# Changing a nanobody's interface with an AbiEi family antitoxin domain

The target is a bacterial type IV toxin-antitoxin system AbiEi family antitoxin domain-containing protein.

Target sequence: MESIAHKIENRIKGFGRGKIFFADDFLDLGSSDAIRQTLLRLTKSGVIIRVAQGIYCYPEIDETLGLGVIYPTDIQIAEALAERSHSKIVPTGDYALNVLGLSTQVPLNSVFLTNGKSRRISVSGNRSITFKNTAPRNLAFTNRLAMLVNSALKSIKNVNVTPKQTDHIYYLLRQEKKEDVLVDLKLMPVWIRKIVQNAYE

Starting nanobody, numbered sequentially rather than by an antibody scheme: QLQLVESGGGLVQAGGSLRLSCTASGSIGQAGWFRQGPGKEREFVAVIFYDGDWRYYVDSVKGRFTISRDNAKNTLYLQMNSLKSEDTAVYYCAAIVQRGGKQKIYWGKGTRVTVSS

Predicted starting complex, target first:
């Protein structure tokens, strides 16, 4: 006879390491209380980690640091939440710079623009993820890199953009098909369009 | 480029104390200390998660060493008390750092600790 706890653990392992999942992903297997108790035990035993209320990760293992557990990034958490709510997101502010590779700083509060409800979620480590509702055009991009570049450059502002930052942006853009990026130019301010176009000249 | 720079090593008498620092040029996530004694393999010493909620030590240093961090300074610490000759080693910090949306591991160059009797 397979217990509810064993069924939950098998499903988690079936997700694969690195997967972010939710307590509600097991409602077909048992009561909310049975699920909560199982996830609590798996967290205490180190099989999974809890990243926020009702949000868990089957973590990647890193042999280098001895304990092997790698916590997910804020963008991984935010994308999992967006997928569940069928919403679209893009990082903004200081976190957009980190995601784009322009900064090594990770803010205590990672901000994402969303077409969903504005909200703030506390995550482990005294950090938070904030979703801010935004105008549809900010999320109307068809290319994810173009959308991120636009968001990051808006956060920097034109007068503050450095050659080192534009060189890195060029490097990233040149790895995409030119046509896939250029279709989104109409959604960008003129000064951002110029930077993006220069990647291909 | 993120850099990890250790400091605080030196010569100390057995029973003494040292505090090692590891300063990063950017935000660090999970981080730890490792050491390599003369003629030995590099070994794990201690690890600290995010804001200090979880810390883990190798058995030989439990009760004597304390790992901590100051996120405002992007700095990791190792307080070493009741030092023994067996603690003589080059001490390395290592950190998992988020860059470009990915987790990457960076190592410092090490700081030497010599414990004399």
């Amino acid at each position: 006879m397979e217990s509810i706890a064993h069924k939950i653990e098998n499903r988690i392992k079936g997700f694969g390491r690195g997967k972010i999942f939710f307590a509600d992903d097991f409602l077909d297997l048992g009561s909310s209380d049975a699920i909560r108790q199982t996830l609590l035990r798996l967290t205490k035993s180190g099989v999974i980690i809890r990243v926020a209320q009702g949000i868990y990760c089957y973590p990647e293992i890193d042999e280098t640091l001895g304990l092997g557990v790698i916590y997910p990034t804020d963008i991984q958490i935010a994308e999992a939440l967006a997928e569940r709510s069928h919403s679209k997101i893009v990082p903004t502010g200081d976190y957009a710079l980190n995601v784009l590779g322009l900064s090594t700083q990770v803010p205590l509060n990672s901000v994402f623009l969303t077409n969903g409800k504005s909200r703030r979620i506390s995550v482990s480590g005294n950090r938070s993820i904030t979703f801010k509702n935004t105008a549809p055009r900010n999320l109307a991009f068809t290319n994810r890199l173009a959308m991120l570049v636009n968001s990051a450059l808006k956060s920097i502002k034109n007068v503050n953009v450095t050659p080192k930052q534009t060189d890195h942006i060029y490097y990233l853009l040149r790895q995409e098909k030119k046509e896939d990026v250029l279709v989104d130019l109409k959604l960008m301010p003129v000064w951002i369009r110029k930077i993006v176009q220069n990647a291909y000249e | 480029q993120l850099q990890l720079v250790e400091s605080g090593g030196g010569l100390v008498q057995a029973g003494g104390s040292l505090r090692l620092s590891c300063t990063a040029s950017g935000s660090i996530g999970q981080a730890g200390w490792f050491r390599q004694g003369p003629g030995k393999e590099r070994e794990f010493v201690a690890v600290i998660f995010y804001d200090g909620d979880w810390r883990y030590y190798v058995d030989s240093v439990k009760g004597r060493f304390t790992i901590s961090r100051d996120n405002a300074k992007n700095t990791l610490y190792l307080q070493m008390n009741s030092l023994k000759s067996e603690d003589t080693a080059v001490y390395y910090c290592a950190a998992i750092v988020q860059r470009g949306g990915k987790q990457k591991i960076y190592w410092g160059k090490g700081t030497r600790v010599t414990v004399s009797s």

All structures and effects on binding here are a prediction model's best guesses, not measurements.

## K104V + I105E

For binding to the target, K104V + I105E is predicted to be beneficial. Binder position 104 has no stable contact as either lysine or valine. I105 only grazes target D62, whereas E105 rests against target loop residues T64 and L65, and binder I96 gains contact with D62. The added packing may outweigh the cost of putting E105 near the likewise negative D62, though neither change is tested alone. This variant becomes the parent sequence.

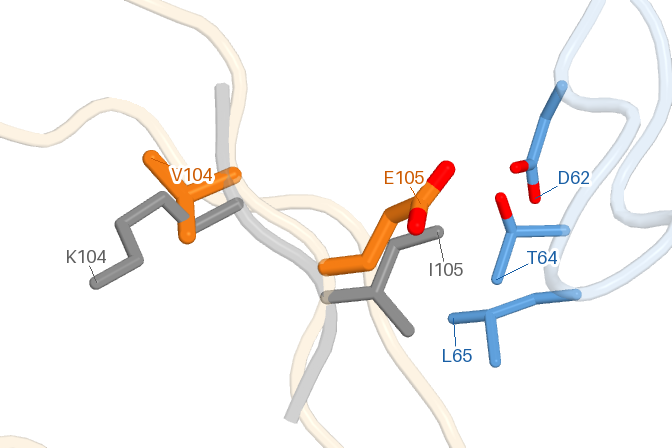
K104V + I105E beside target D62, T64 and L65, with old side chains gray, new ones orange and target residues blue. Here and below, any dashes link polar atoms that lie close in one sampled model; only those that persist from model to model count as bonds in the text.

## G26S + R99A

G26S + R99A is very harmful to modelled binding. In the parent, binder G26 brushes target T104 and Q105, and binder R99 brushes target N98. The variant cannot be placed reliably on the target. Such light contacts do not explain the loss, though glycine may permit a backbone shape that serine disfavors. The parent sequence stays.

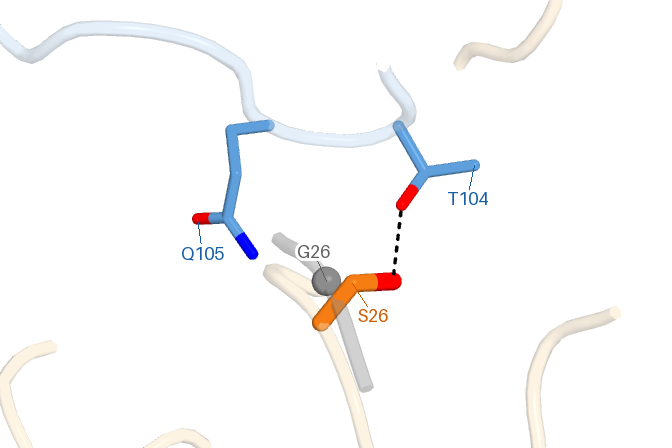
G26S beside target T104 and Q105.

## Y50H + R99E

Consider Y50H + R99E: relative to the parent sequence, predicted affinity is raised. Binder Y50 lies against target G125 and R127; the smaller H50 instead meets target Y71 and hydrogen bonds to S124. Binder position 99 loses its faint contact with target N98, and binder Q98 loses a backbone hydrogen bond to that residue. Histidine's compact polar ring plausibly suits this site, although R99E may also contribute. Both changes carry forward.

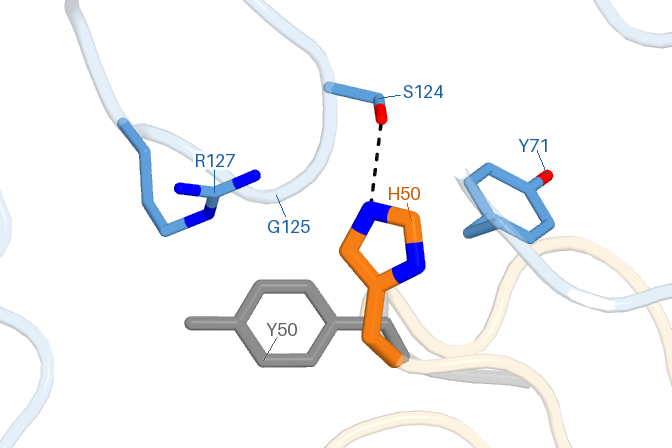
Y50H among target Y71, S124, G125 and R127.

## G32P + A95S

The computed consequence of G32P + A95S is greatly weakened binding. Binder G32 and A95 both skim target L67, and A95 also skims L65. No dependable complex emerges for the variant. Proline may distort the backbone, or serine's hydroxyl may sit poorly beside the leucines. Neither change is kept.

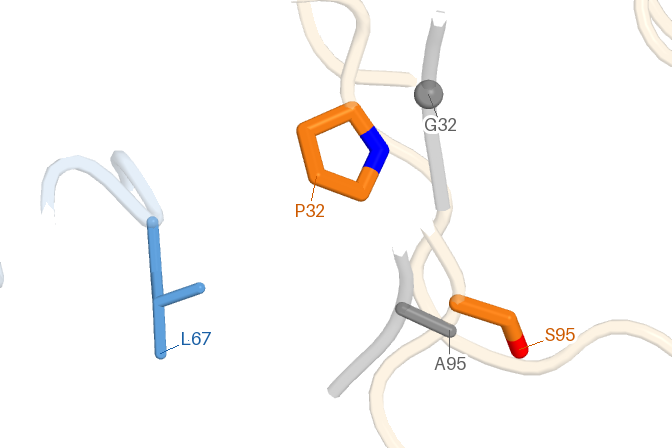
G32P + A95S near target L67.

## F49V + Q98K

Given F49V + Q98K, the model expects sharply diminished binding. In the parent, binder F49 leans on target Y71. Binder Q98 touches target T73 and V106 while hydrogen bonding to Y95 and the D74 backbone. Valine has less reach than phenylalanine, and lysine cannot both donate and accept hydrogen bonds as an amide does. Either difference could explain why the variant has no convincing placement, and it is set aside.

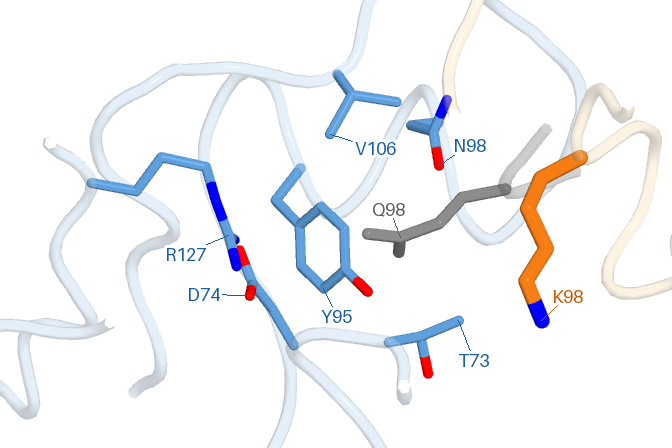
Q98K with target T73, D74, Y95 and V106.

## I96W + K102S

The I96W + K102S variant, modelled with the target, is seemingly a far weaker binder. Binder I96 nestles against target D62, L67 and I70, while binder K102 hardly reaches target T73. The variant's binding position is uncertain, so crowding of the target loop by the bulky tryptophan is only an inference. The parent sequence is retained.

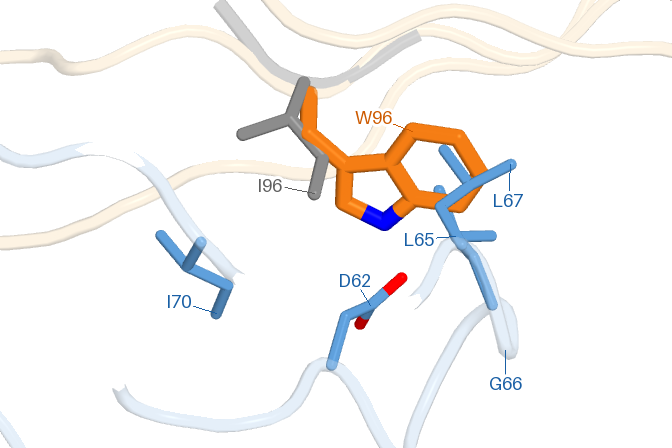
I96W, laid onto the parent's pose, near target D62, L67 and I70.

## G26E + D51Q

For binding to the target, G26E + D51Q is predicted to be strongly detrimental. Binder G26 sits at the edge of target T104 and Q105, and binder D51 rests on target G125. The model finds no trustworthy arrangement for the variant, which is dropped. As with G26S, losing glycine's flexibility may matter, but so may lengthening and neutralizing residue 51.

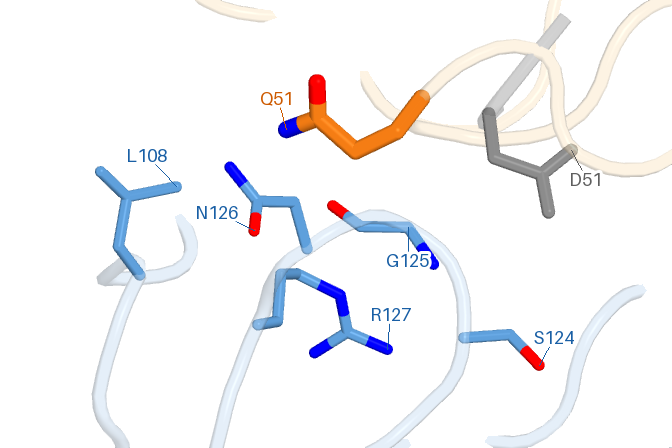
D51Q near target S124, G125, N126 and R127.

## H50E + Q103E

H50E + Q103E does severe harm to computed binding. Binder H50 engages target Y71 and S124. Binder Q103 lies along target I70 and T73 and hydrogen bonds to the Y71 backbone. Glutamate offers neither histidine's ring nor glutamine's hydrogen bond donor, and its charge is costly to bury, which may explain the lack of a reliable complex. Both changes are discarded.

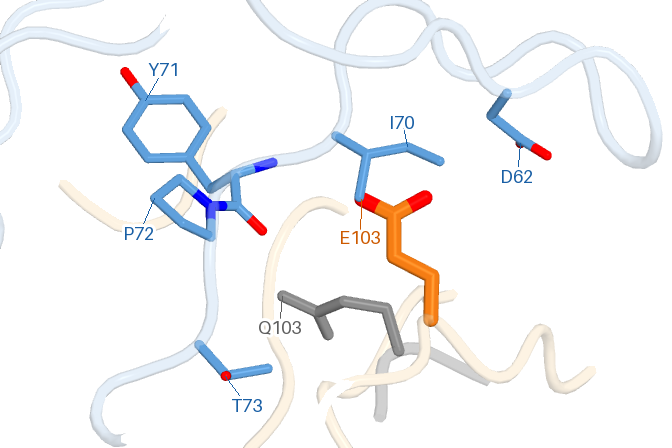
Q103E, laid onto the parent's pose, beside target I70, Y71 and T73.

## H50Q + Q98Y

Consider H50Q + Q98Y: predicted affinity falls far below that of the parent sequence. The variant has no clear docking position. Glutamine at binder position 50 could still hydrogen bond to target S124 but has no ring to lay against Y71. Tyrosine at binder position 98 may be too large and rigid to reproduce the bonds to target D74 and Y95. The parent stands.

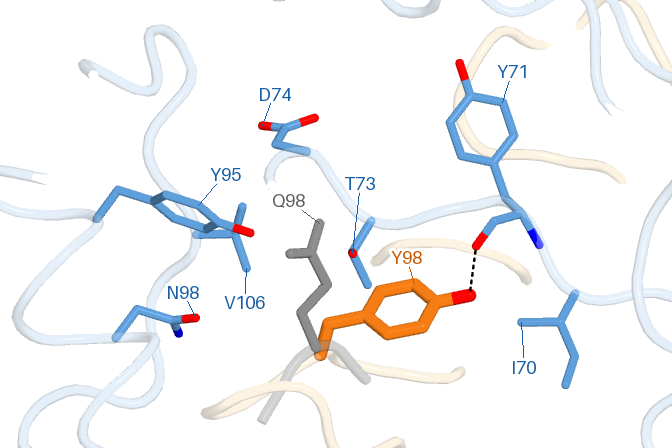
Q98Y among target T73, D74, Y95 and V106.

## I96N + E105K

The modelled consequence of I96N + E105K is strengthened binding. Where binder E105 puts a negative charge beside target D62, K105 forms a salt bridge with it. The lysine also hydrogen bonds to the backbone of target T64 and L65 and lies against L67. Binder N96 keeps isoleucine's contact with L67 but gives up D62 and I70, while binder R42 gains contact with L65.

Complementing the charge of D62 is the likeliest explanation, though the effect of I96N cannot be separated. Both changes enter the parent sequence. Notice that E105 itself arrives in a favorable pair: an accepted change need not be the best choice for its position.

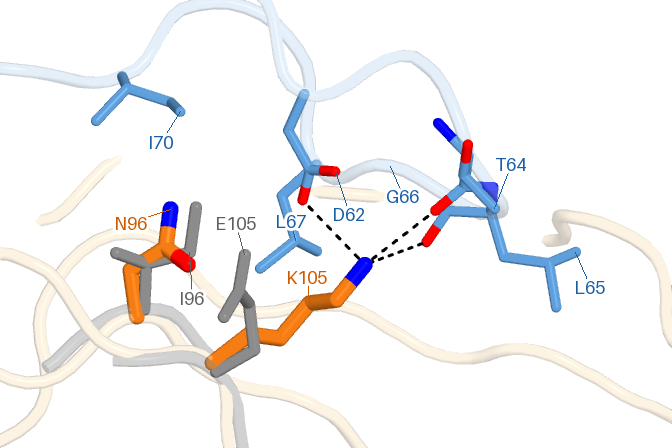
I96N + E105K beside target D62, T64, L65, L67 and I70.

## S27L + Q103M

Given S27L + Q103M, binding is expected to be much diminished. Binder S27 makes a backbone-to-backbone hydrogen bond with target T104, fits against Q105 and V106, and bonds to the V106 backbone. Binder Q103 bonds to the backbone of target Y71. Hydrophobic side chains cannot supply equivalent polar groups, a plausible reason why the variant finds no secure placement. It is not kept.

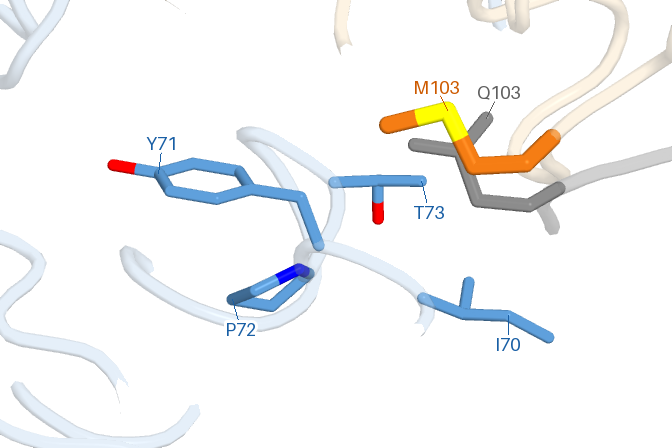
Q103M next to target I70, Y71, P72 and T73.

## Q30H + Q98N

Modelled in complex with the target, Q30H + Q98N appears to bind far more weakly. Binder Q30 hydrogen bonds to the backbone of target L67 and V69, a geometry that histidine may not match. Asparagine keeps the amide of binder Q98 but is one carbon shorter, perhaps too short for target D74 and Y95. The variant's own contacts are unresolved, and the parent sequence stays.

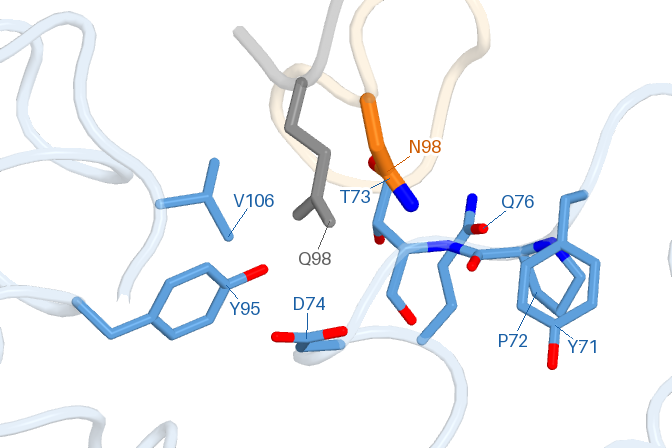
Q98N, laid onto the parent's pose, with target T73, D74, Y95 and V106.

## Q30N + Q98W

For target binding, Q30N + Q98W is computed to be highly detrimental. Shortening binder Q30 may pull its amide away from the backbone of target L67 and V69. Tryptophan replaces the slender amide of binder Q98 with a broad ring that may not fit by target T73 and V106. No credible complex results, and neither change carries forward.

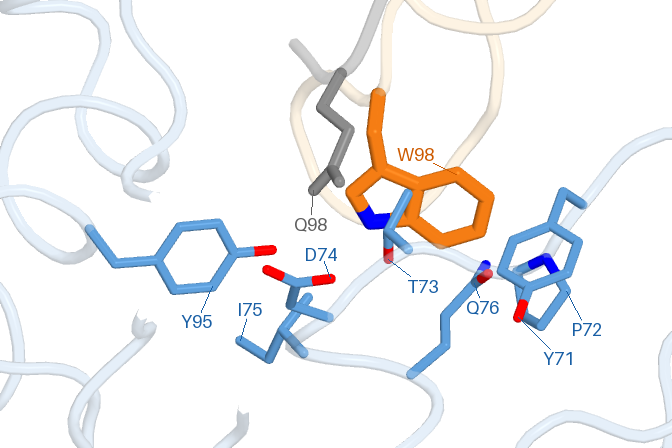
Q98W, laid onto the parent's pose, near target T73, D74 and Y95.

## H50V + G101T

H50V + G101T proves very harmful to predicted binding. Valine cannot replace the hydrogen bond from binder H50 to target S124. Binder G101 bonds through its backbone to target T73, and a branched threonine may restrict the shape that allows this. With the variant's position in doubt, both explanations remain open. The parent sequence is unchanged.

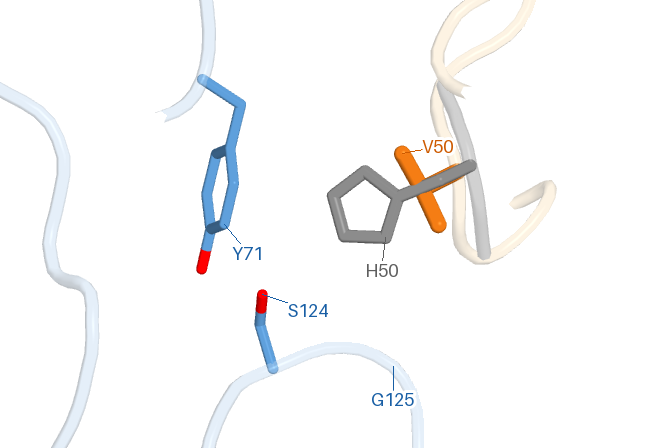
H50V, laid onto the parent's pose, beside target Y71, S124 and G125.

## F49Y + D51Q

Consider F49Y + D51Q: relative to the parent sequence, modelled affinity is greatly lowered. Yet binder residue 49 still touches target V69, residue 51 still touches target G125, and binder F34 even gains contact with target G66. The contacts do not explain this result. D51Q also appears in the unfavorable G26E pair, which casts suspicion on it without isolating it. The variant is dropped.

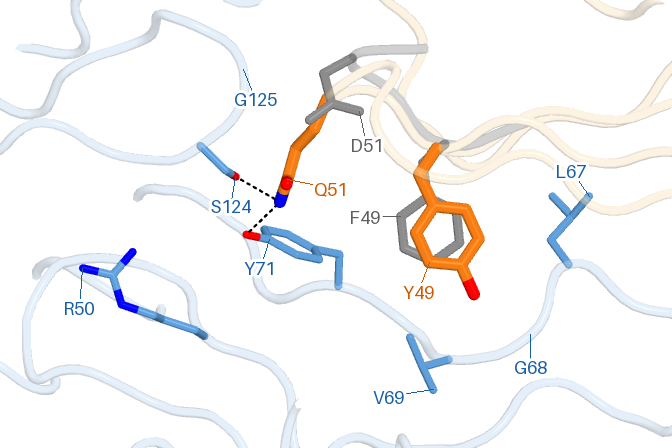
F49Y + D51Q with target V69, Y71, S124 and G125.

## G32Q + N96L

The predicted consequence of G32Q + N96L is severely weakened binding. In the parent, binder G32 just reaches target L67, and binder N96 sits against the same leucine. The model cannot settle on a placement for the variant. Since earlier parents accommodate the similarly sized isoleucine at position 96, crowding by glutamine at position 32 is the more plausible cause, though leucine's different branching could also matter. Neither change is kept.

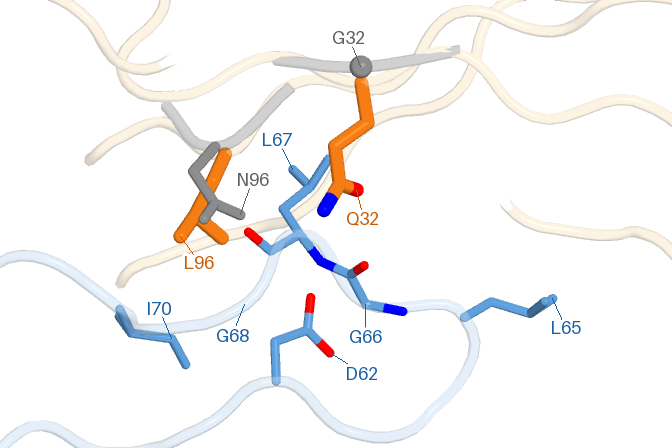
G32Q + N96L, laid onto the parent's pose, near target D62, L65, L67 and I70.

## S27R + D51E

Given S27R + D51E, the model expects much weaker binding. Binder R27 keeps a hydrogen bond to the target V106 backbone and reaches L108, but loses serine's backbone pairing with T104 and its packing against Q105 and V106. Binder E51 stays on target G125.

Elsewhere, binder Q98 and G100 gain backbone hydrogen bonds with target N98, while binder H50, G101 and K105 lose their bonds to target S124, T73 and T64, respectively. This suggests a shift across the interface that costs more than it returns. The parent sequence remains.

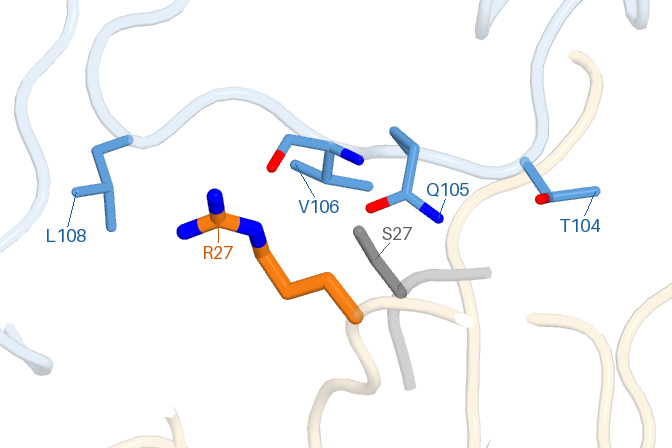
S27R beside target T104, Q105, V106 and L108.

## D51L + Q103F

The D51L + Q103F variant, modelled with the target, seems a far weaker binder. Binder D51 lies on target G125, and binder Q103 combines packing against target I70 and T73 with a hydrogen bond to the Y71 backbone. Phenylalanine cannot make that bond, and leucine removes the charge at position 51. Either may be why the variant has no reliable position on the target, and it is set aside.

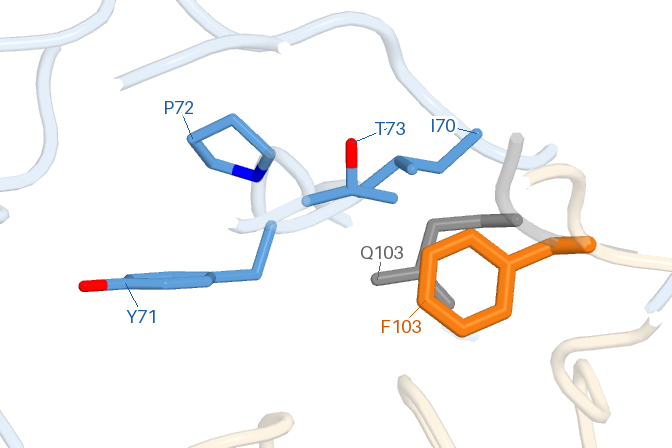
Q103F next to target I70, Y71, P72 and T73.

## The final design

The best design overall is the I96N + E105K variant. Relative to the start, it carries Y50H + I96N + R99E + K104V + I105K. It is predicted to bind far better than the start, and its interface is modelled with confidence.

Final sequence: QLQLVESGGGLVQAGGSLRLSCTASGSIGQAGWFRQGPGKEREFVAVIFHDGDWRYYVDSVKGRFTISRDNAKNTLYLQMNSLKSEDTAVYYCAANVQEGGKQVKYWGKGTRVTVSS

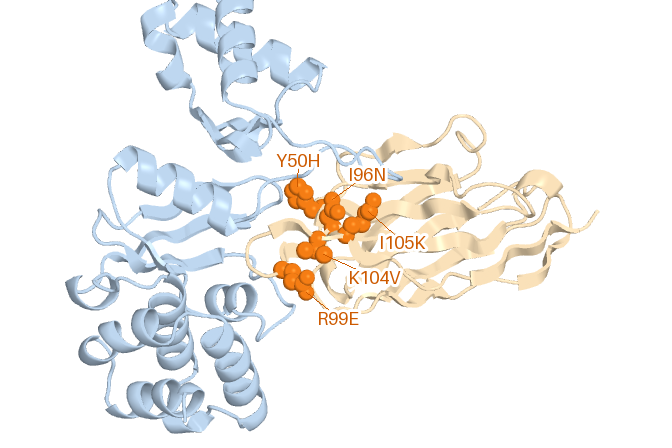
The whole final complex, with the target pale blue, the binder pale orange and the side chains that differ from the start as orange spheres.

## What this target wants from a binder

The predictions favor a binder that follows the target loop from D62 to T73, covering its hydrophobic side chains and hydrogen bonding to its backbone. Because every variant carries two changes, preferences at single positions remain inferences.

At binder position 105, the model favors lysine over glutamate opposite target D62. Binder F34, V47, F49 and W107 supply hydrophobic surface for target L65, L67 and V69. At binder position 50, it favors histidine, a small polar ring that meets target Y71 and bonds to S124.

Binder positions 30, 98 and 103 appear to need glutamine's reach and amide: Q30 for the backbone of target L67 and V69, Q98 for target Y95 and the D74 backbone, and Q103 for the target Y71 backbone. A small serine at binder position 27 suits target T104 to V106.

The predictions argue against replacing those polar residues, adding side chains at binder G26, G32 or G101, placing a bulky ring at position 96, or exchanging D51. Every variant that does any of these is computed to bind far more weakly than its parent.